Client: The target is Class 10 plant pathogenesis-related protein 2B from Lupinus luteus.

Target sequence: MGVFTFQDEYTSTIAPAKLYKALVTDADIIIPKAVETIQSVEIVEGNGGPGTIKKLTFIEGGESKYVLHKIEAIDEANLGYNYSIVGGVGLPDTIEKISFETKLVEGANGGSIGKVTIKIETKGDAQPNEEEGKAAKARGDAFFKAIESYLSAHPDYN

Starting minibinder: SEMEAFKAAYQEKVDGVGELDDPELEVLLANIDYDYQMFFPYSDLSGELDRWLEEIREEARRR

In silico complex, binder last:
């Protein structure tokens, strides 16, 4: 089993506290409204704290699919949110675990930088797929842009 | 092609782009981009999608 660590950054014009509230505190309301192909974000186990299992249901290629996220840690004071993929799509047979350590910090002009550390634990001698990593970055870029655009279109959300 | 079917699924929304204000336009474009990334996960983003999104922006500016 190998452990591989990657780091990505995302930018937004939305202030860190507001963006954290939208993506973490109000995720079940905001995410499906901002990203039409994400149909729902539901708690299926737990109460929203560490150990909670969330089910995200979405359309991919015209088909309904889901992923299960386990909340590993919440650090509201530092705008931190750590989670892992524990079921559904997103865990190919070559991967034992994928986890995300995320943090929002201040960016330019009152906006945000989302710092994401991705840890991939592989089965046997498997290596992470580099092209899947590029695809995941592109999806993340588009995701943050969709959230930013939605929040900009709804300025009374606070 | 699959790309043509993808564009067709958005055609009604694109046809109505002249009625969108700027924030609404950006929400539409971001959602097309996101759906594209989910539909074609290994495709190169420098090509047809980028041109199409810019065409939609230009059409909206002519309203």

Consultant: Every structure and outcome here comes from a prediction model, and binding has not been measured.

Client: The first trial makes E26Y, A30Q and D35N in the binder's second helix. E26 grazes target S149, A30 sits against K145 and A146, and D35 rests on T37. What happens?

Consultant: Predicted affinity is far lower, so the starting design remains the incumbent. The variant cannot be placed reliably on the target. Glutamine may crowd a spot suited to alanine, but any of the three changes could be responsible.

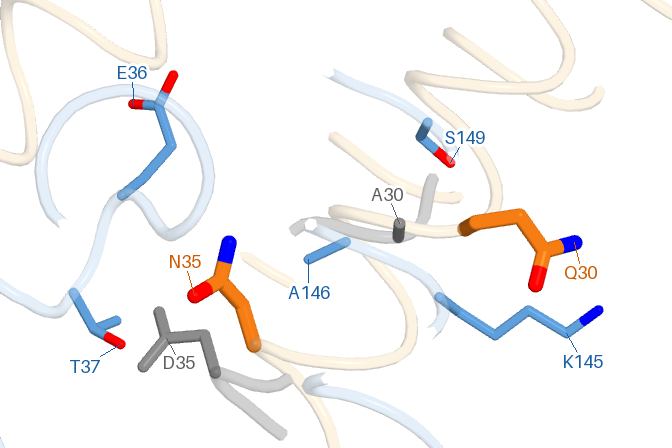
Binder changes A30Q and D35N, with old side chains gray, new ones orange, and target residues, including T37, K145 and A146, blue. Here and below, any dashes link polar atoms that lie close in one sampled model; the text goes by what most predictions agree on, which may be fewer bonds.

Client: What about E26N, N31V, D35Q and M38H, on the same helix? Binder N31 hydrogen-bonds to the target backbone at A34 and E36, while M38 lies against target F58, E60 and R139.

Consultant: That design is far inferior by the score, and its binding position is uncertain. Valine's side chain cannot form asparagine's hydrogen bonds, and histidine is more polar and less flexible than methionine. Either could hurt, though neither is isolated.

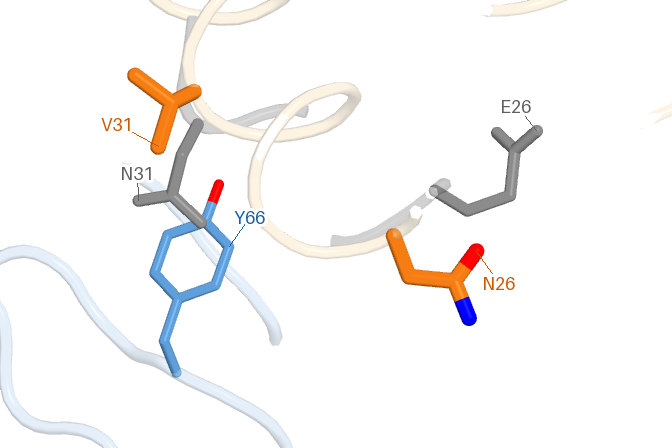
N31V and E26N with target Y66, the old binder laid onto the new pose.

Client: Next is Y42N, in a binder loop. The tyrosine touches target E131 and A135 and hydrogen-bonds to E132.

Consultant: Predicted affinity is essentially unchanged, and the incumbent stays. Asparagine keeps only the E131 contact, which suggests that the ring and its hydrogen bond add little.

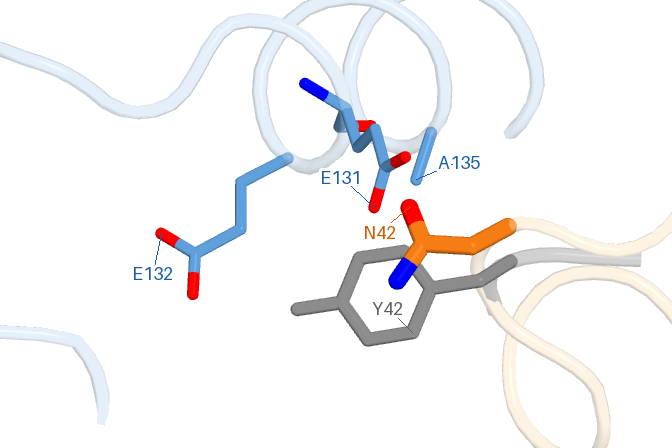
Y42N beside target E131, E132 and A135.

Client: And D33W? This second-helix aspartate only brushes target A142.

Consultant: It gives much lower predicted affinity, with no dependable placement. Exchanging a small charged group for a bulky ring is drastic, but the faint original contact does not explain the loss.

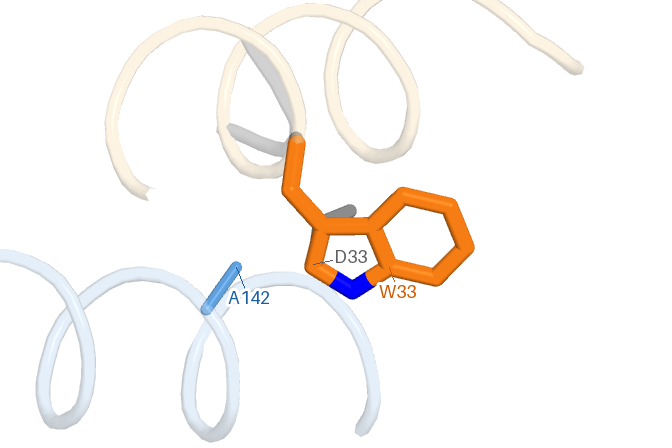
D33W near target A142.

Client: One turn along, binder Q37 leans on target A138 and R139. How does Q37M fare?

Consultant: By the score it is greatly inferior, and no clear binding arrangement emerges. Methionine is similar in length but lacks the polar amide. Why that matters in this sequence is unclear from the contacts.

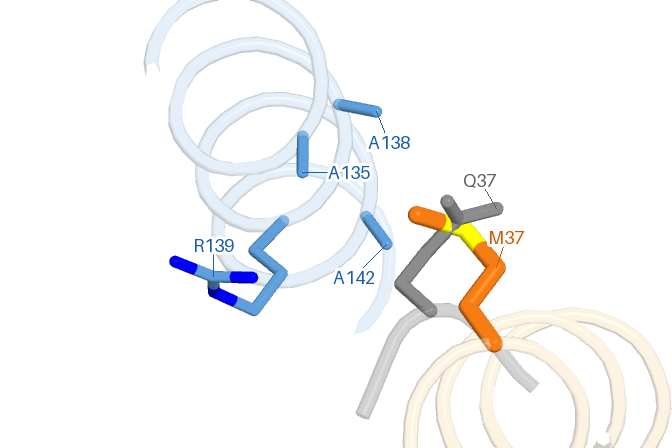
Q37M with target A135, A138, R139 and A142.

Client: Y34I changes the middle of that helix, where the tyrosine meets target V35, A142 and F143.

Consultant: Predicted affinity is far lower, and the complex is uncertain. Those target residues form a hydrophobic patch that a broad ring probably fills better than a shorter aliphatic group. Isoleucine's branching near the backbone may also fit poorly.

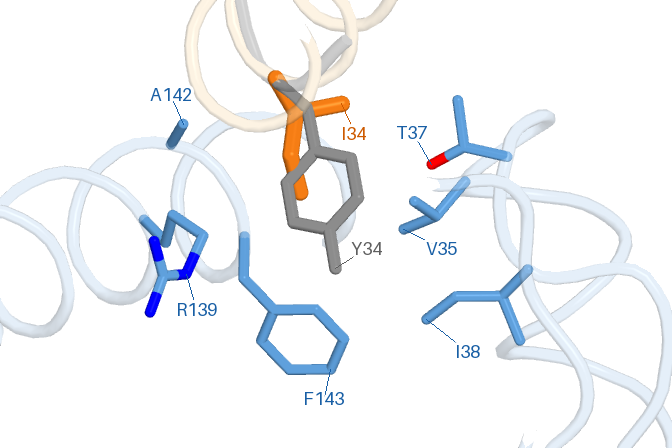
Y34I among target residues including V35, A142 and F143.

Client: How about E26Y, D35Y and P41Y together? E26 skims target S149, D35 contacts T37, and the loop residue P41 lightly touches A135 and R139.

Consultant: The combination is far inferior by the score and has no trustworthy placement. Three large rings may be hard to accommodate, and losing proline could loosen the loop, but these effects cannot be separated.

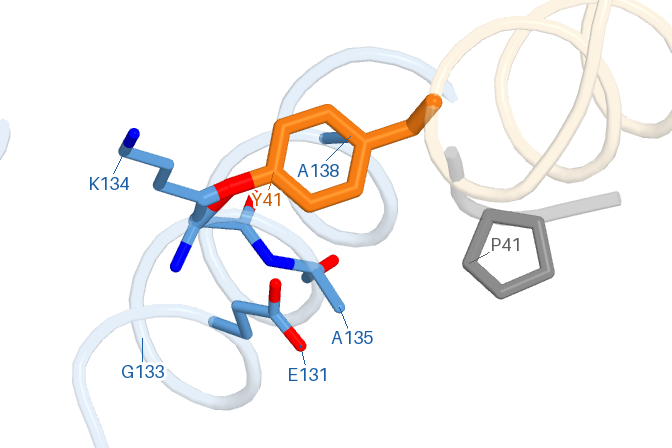
P41Y near target E131, K134 and A135, the old binder laid onto the new pose.

Client: In the binder's first helix, K13 forms a salt bridge with target E36. What does K13R do?

Consultant: Predicted affinity is higher, and this becomes the incumbent. Arginine keeps the salt bridge, and binder N31 now also presses against E36. The broad guanidinium group may hold the glutamate in a position that suits both binder residues.

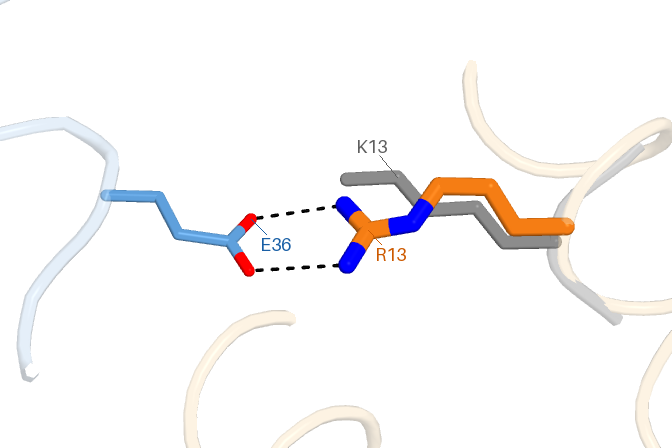
K13R beside target E36.

Client: With R13 in place, the next trial makes E19D, D33E and D35A. E19, in the first helix, has no lasting target contact, D33 just reaches target A142, and D35 lies on T37.

Consultant: It is inferior by the score and is dropped. Neither D19 nor E33 engages the target steadily, and A35 hardly reaches T37. Binder E2, M3 and F6 gain contacts with the target's S64 backbone, G62 and T37 respectively, while Y42 loses E131 and E132. That pattern suggests the binder shifts on the surface.

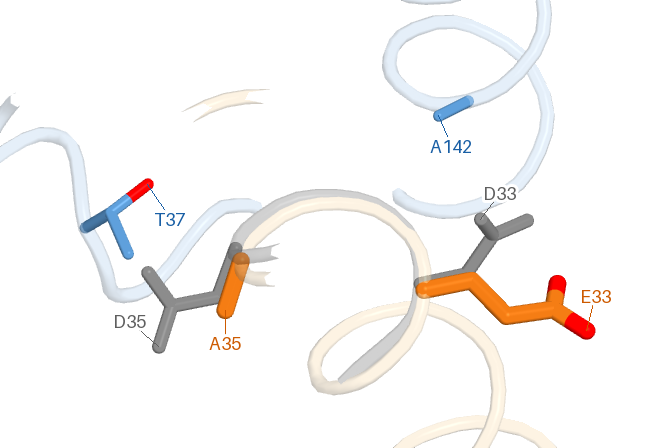
D35A and D33E with target T37 and A142.

Client: What about D35A alone, shortening the side chain that meets target T37?

Consultant: Predicted affinity is much lower than the incumbent's. The T37 contact fades again, and binder E2, M3 and F6 reach target Q39, G62 and T37. Meanwhile binder Q37 loses A138, and Y42 loses E131 and E132. Aspartate seems to help keep the second helix seated.

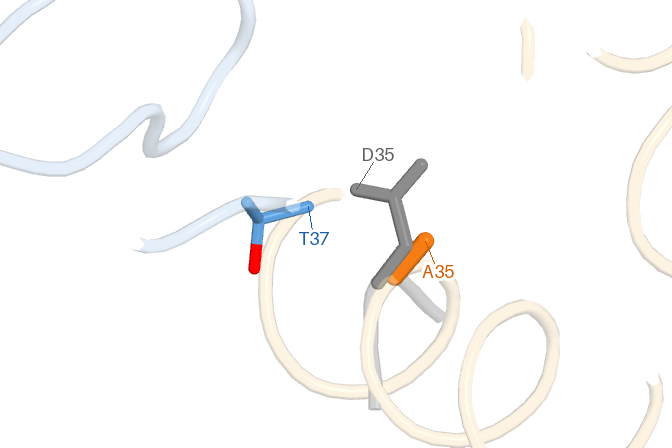
D35A next to target T37.

Client: Then come E26S, Y34L, Q37M and M38E. In that order, the old residues brush target S149, cover the patch around F143, meet A138 and R139, and lie against F58, E60 and R139.

Consultant: This design is far inferior by the score. S26 gains a hydrogen bond to S149 and L34 keeps the tyrosine's partners, but M37 holds only R139. E38 gives up all of methionine's contacts for a hydrogen bond to target T37. A negative charge probably suits neither hydrophobic F58 nor acidic E60, although the other changes may share the blame.

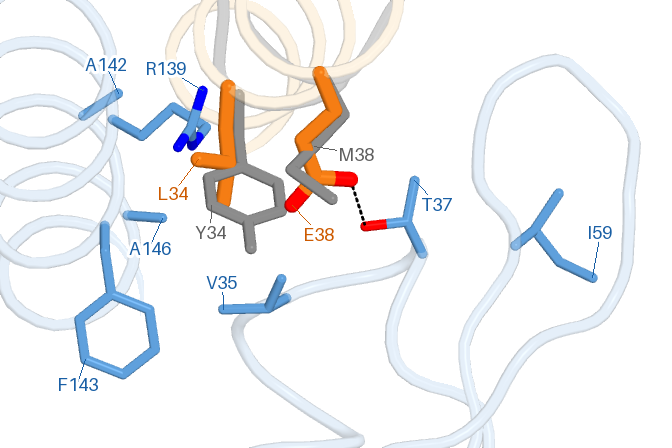
Y34L and M38E among target residues including V35, T37, R139 and F143.

Client: What of M3F, A9R and D15N in the first helix, with L49F in the third? None of the old residues touches the target consistently.

Consultant: Predicted affinity is higher, so all four join the incumbent. The new residues make no stable target contacts either, leaving the gain unexplained at the interface. The phenylalanines might firm up the binder's own fold, but that is conjecture.

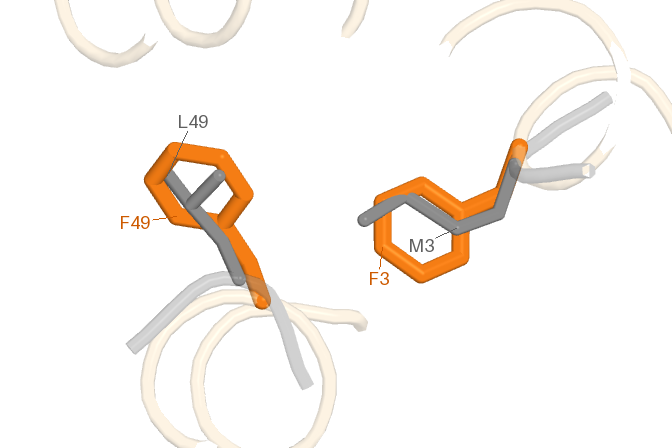
M3F and L49F, with no target residue near enough to draw.

Client: On that background, a trial combines E12D, D35A and G47D. D35 rests on target T37, while E12 and G47, in the first and third helices, lack steady target partners.

Consultant: The result is inferior by the score, and the incumbent stands. D12 and D47 gain no steady partners, and A35 only grazes T37. This agrees with the loss from D35A alone, though the other changes may contribute.

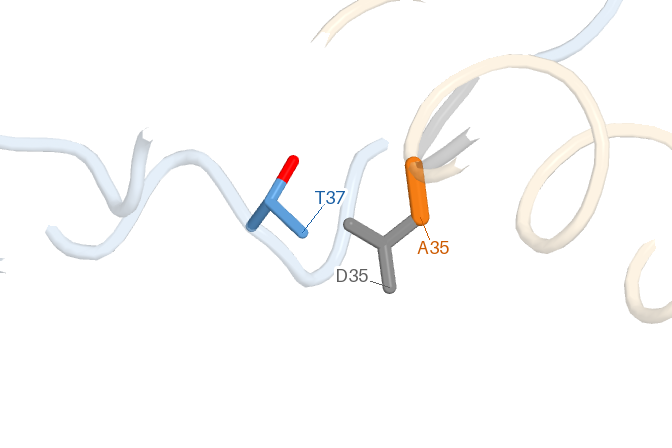
D35A and target T37.

Client: And D33W, Q37M and F39N, all in the second helix? D33 brushes target A142, Q37 contacts A138 and R139, and F39 lies against G61.

Consultant: Together they are superior by the score, and all are kept. W33 spreads across target D141, A142 and K145, M37 retains A138 and R139, and N39 hydrogen-bonds to the G61 backbone. Binder Y42 also regains its starting contact with A135. Tryptophan plausibly covers more of the target helix, while asparagine suits the loop's polar backbone. Yet D33W and Q37M each give far lower predicted affinity alone in the starting design. Their pairing, F39N or the changes carried forward could account for the difference.

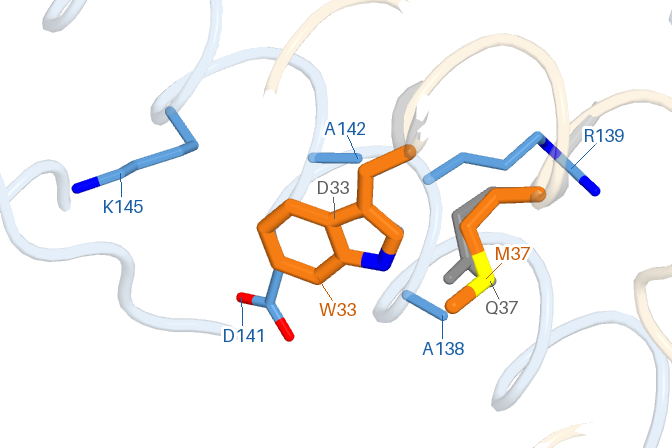
Q37M and D33W with target A138, R139, D141, A142 and K145.

Client: Which design is best overall?

Consultant: The one carrying M3F, A9R, K13R, D15N, D33W, Q37M, F39N and L49F. Its predicted affinity is far higher than the starting design's, and its interface is modelled with confidence.

Final sequence: SEFEAFKARYQERVNGVGELDDPELEVLLANIWYDYMMNFPYSDLSGEFDRWLEEIREEARRR

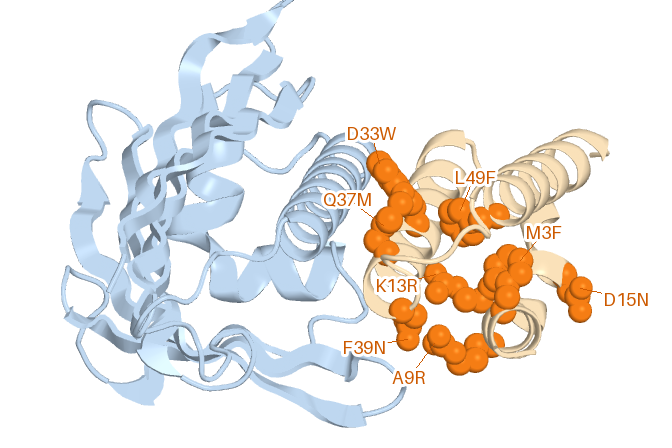
The whole final complex, target pale blue and binder pale orange, with side chains that differ from the start as orange spheres.

Client: So what does this target want from a binder?

Consultant: The predictions favor a helix laid along the target helix spanning A138 to A153 and reaching the neighboring loops. At its center are aromatic Y34, on target V35, A142 and F143, and flexible, nonpolar M38, on F58, E60 and R139. The binder's compact P23, V27 and A30 extend that surface, though their individual importance is untested.

Toward the target loop around E36, they favor polar side chains: arginine at binder position 13 for the salt bridge, asparagine at 31 for backbone hydrogen bonds, and aspartate at 35 against T37. Binder W33, M37 and N39 are supported only as a set on the improved background, as is the group F3, R9, N15 and F49. Position 42 tolerates asparagine.

The clearest things to avoid are alanine at 35, isoleucine at 34, and D33W or Q37M alone in the starting sequence. Every design that replaces A30, N31 or M38 also has far lower predicted affinity, but always alongside other changes, so those warnings are less certain.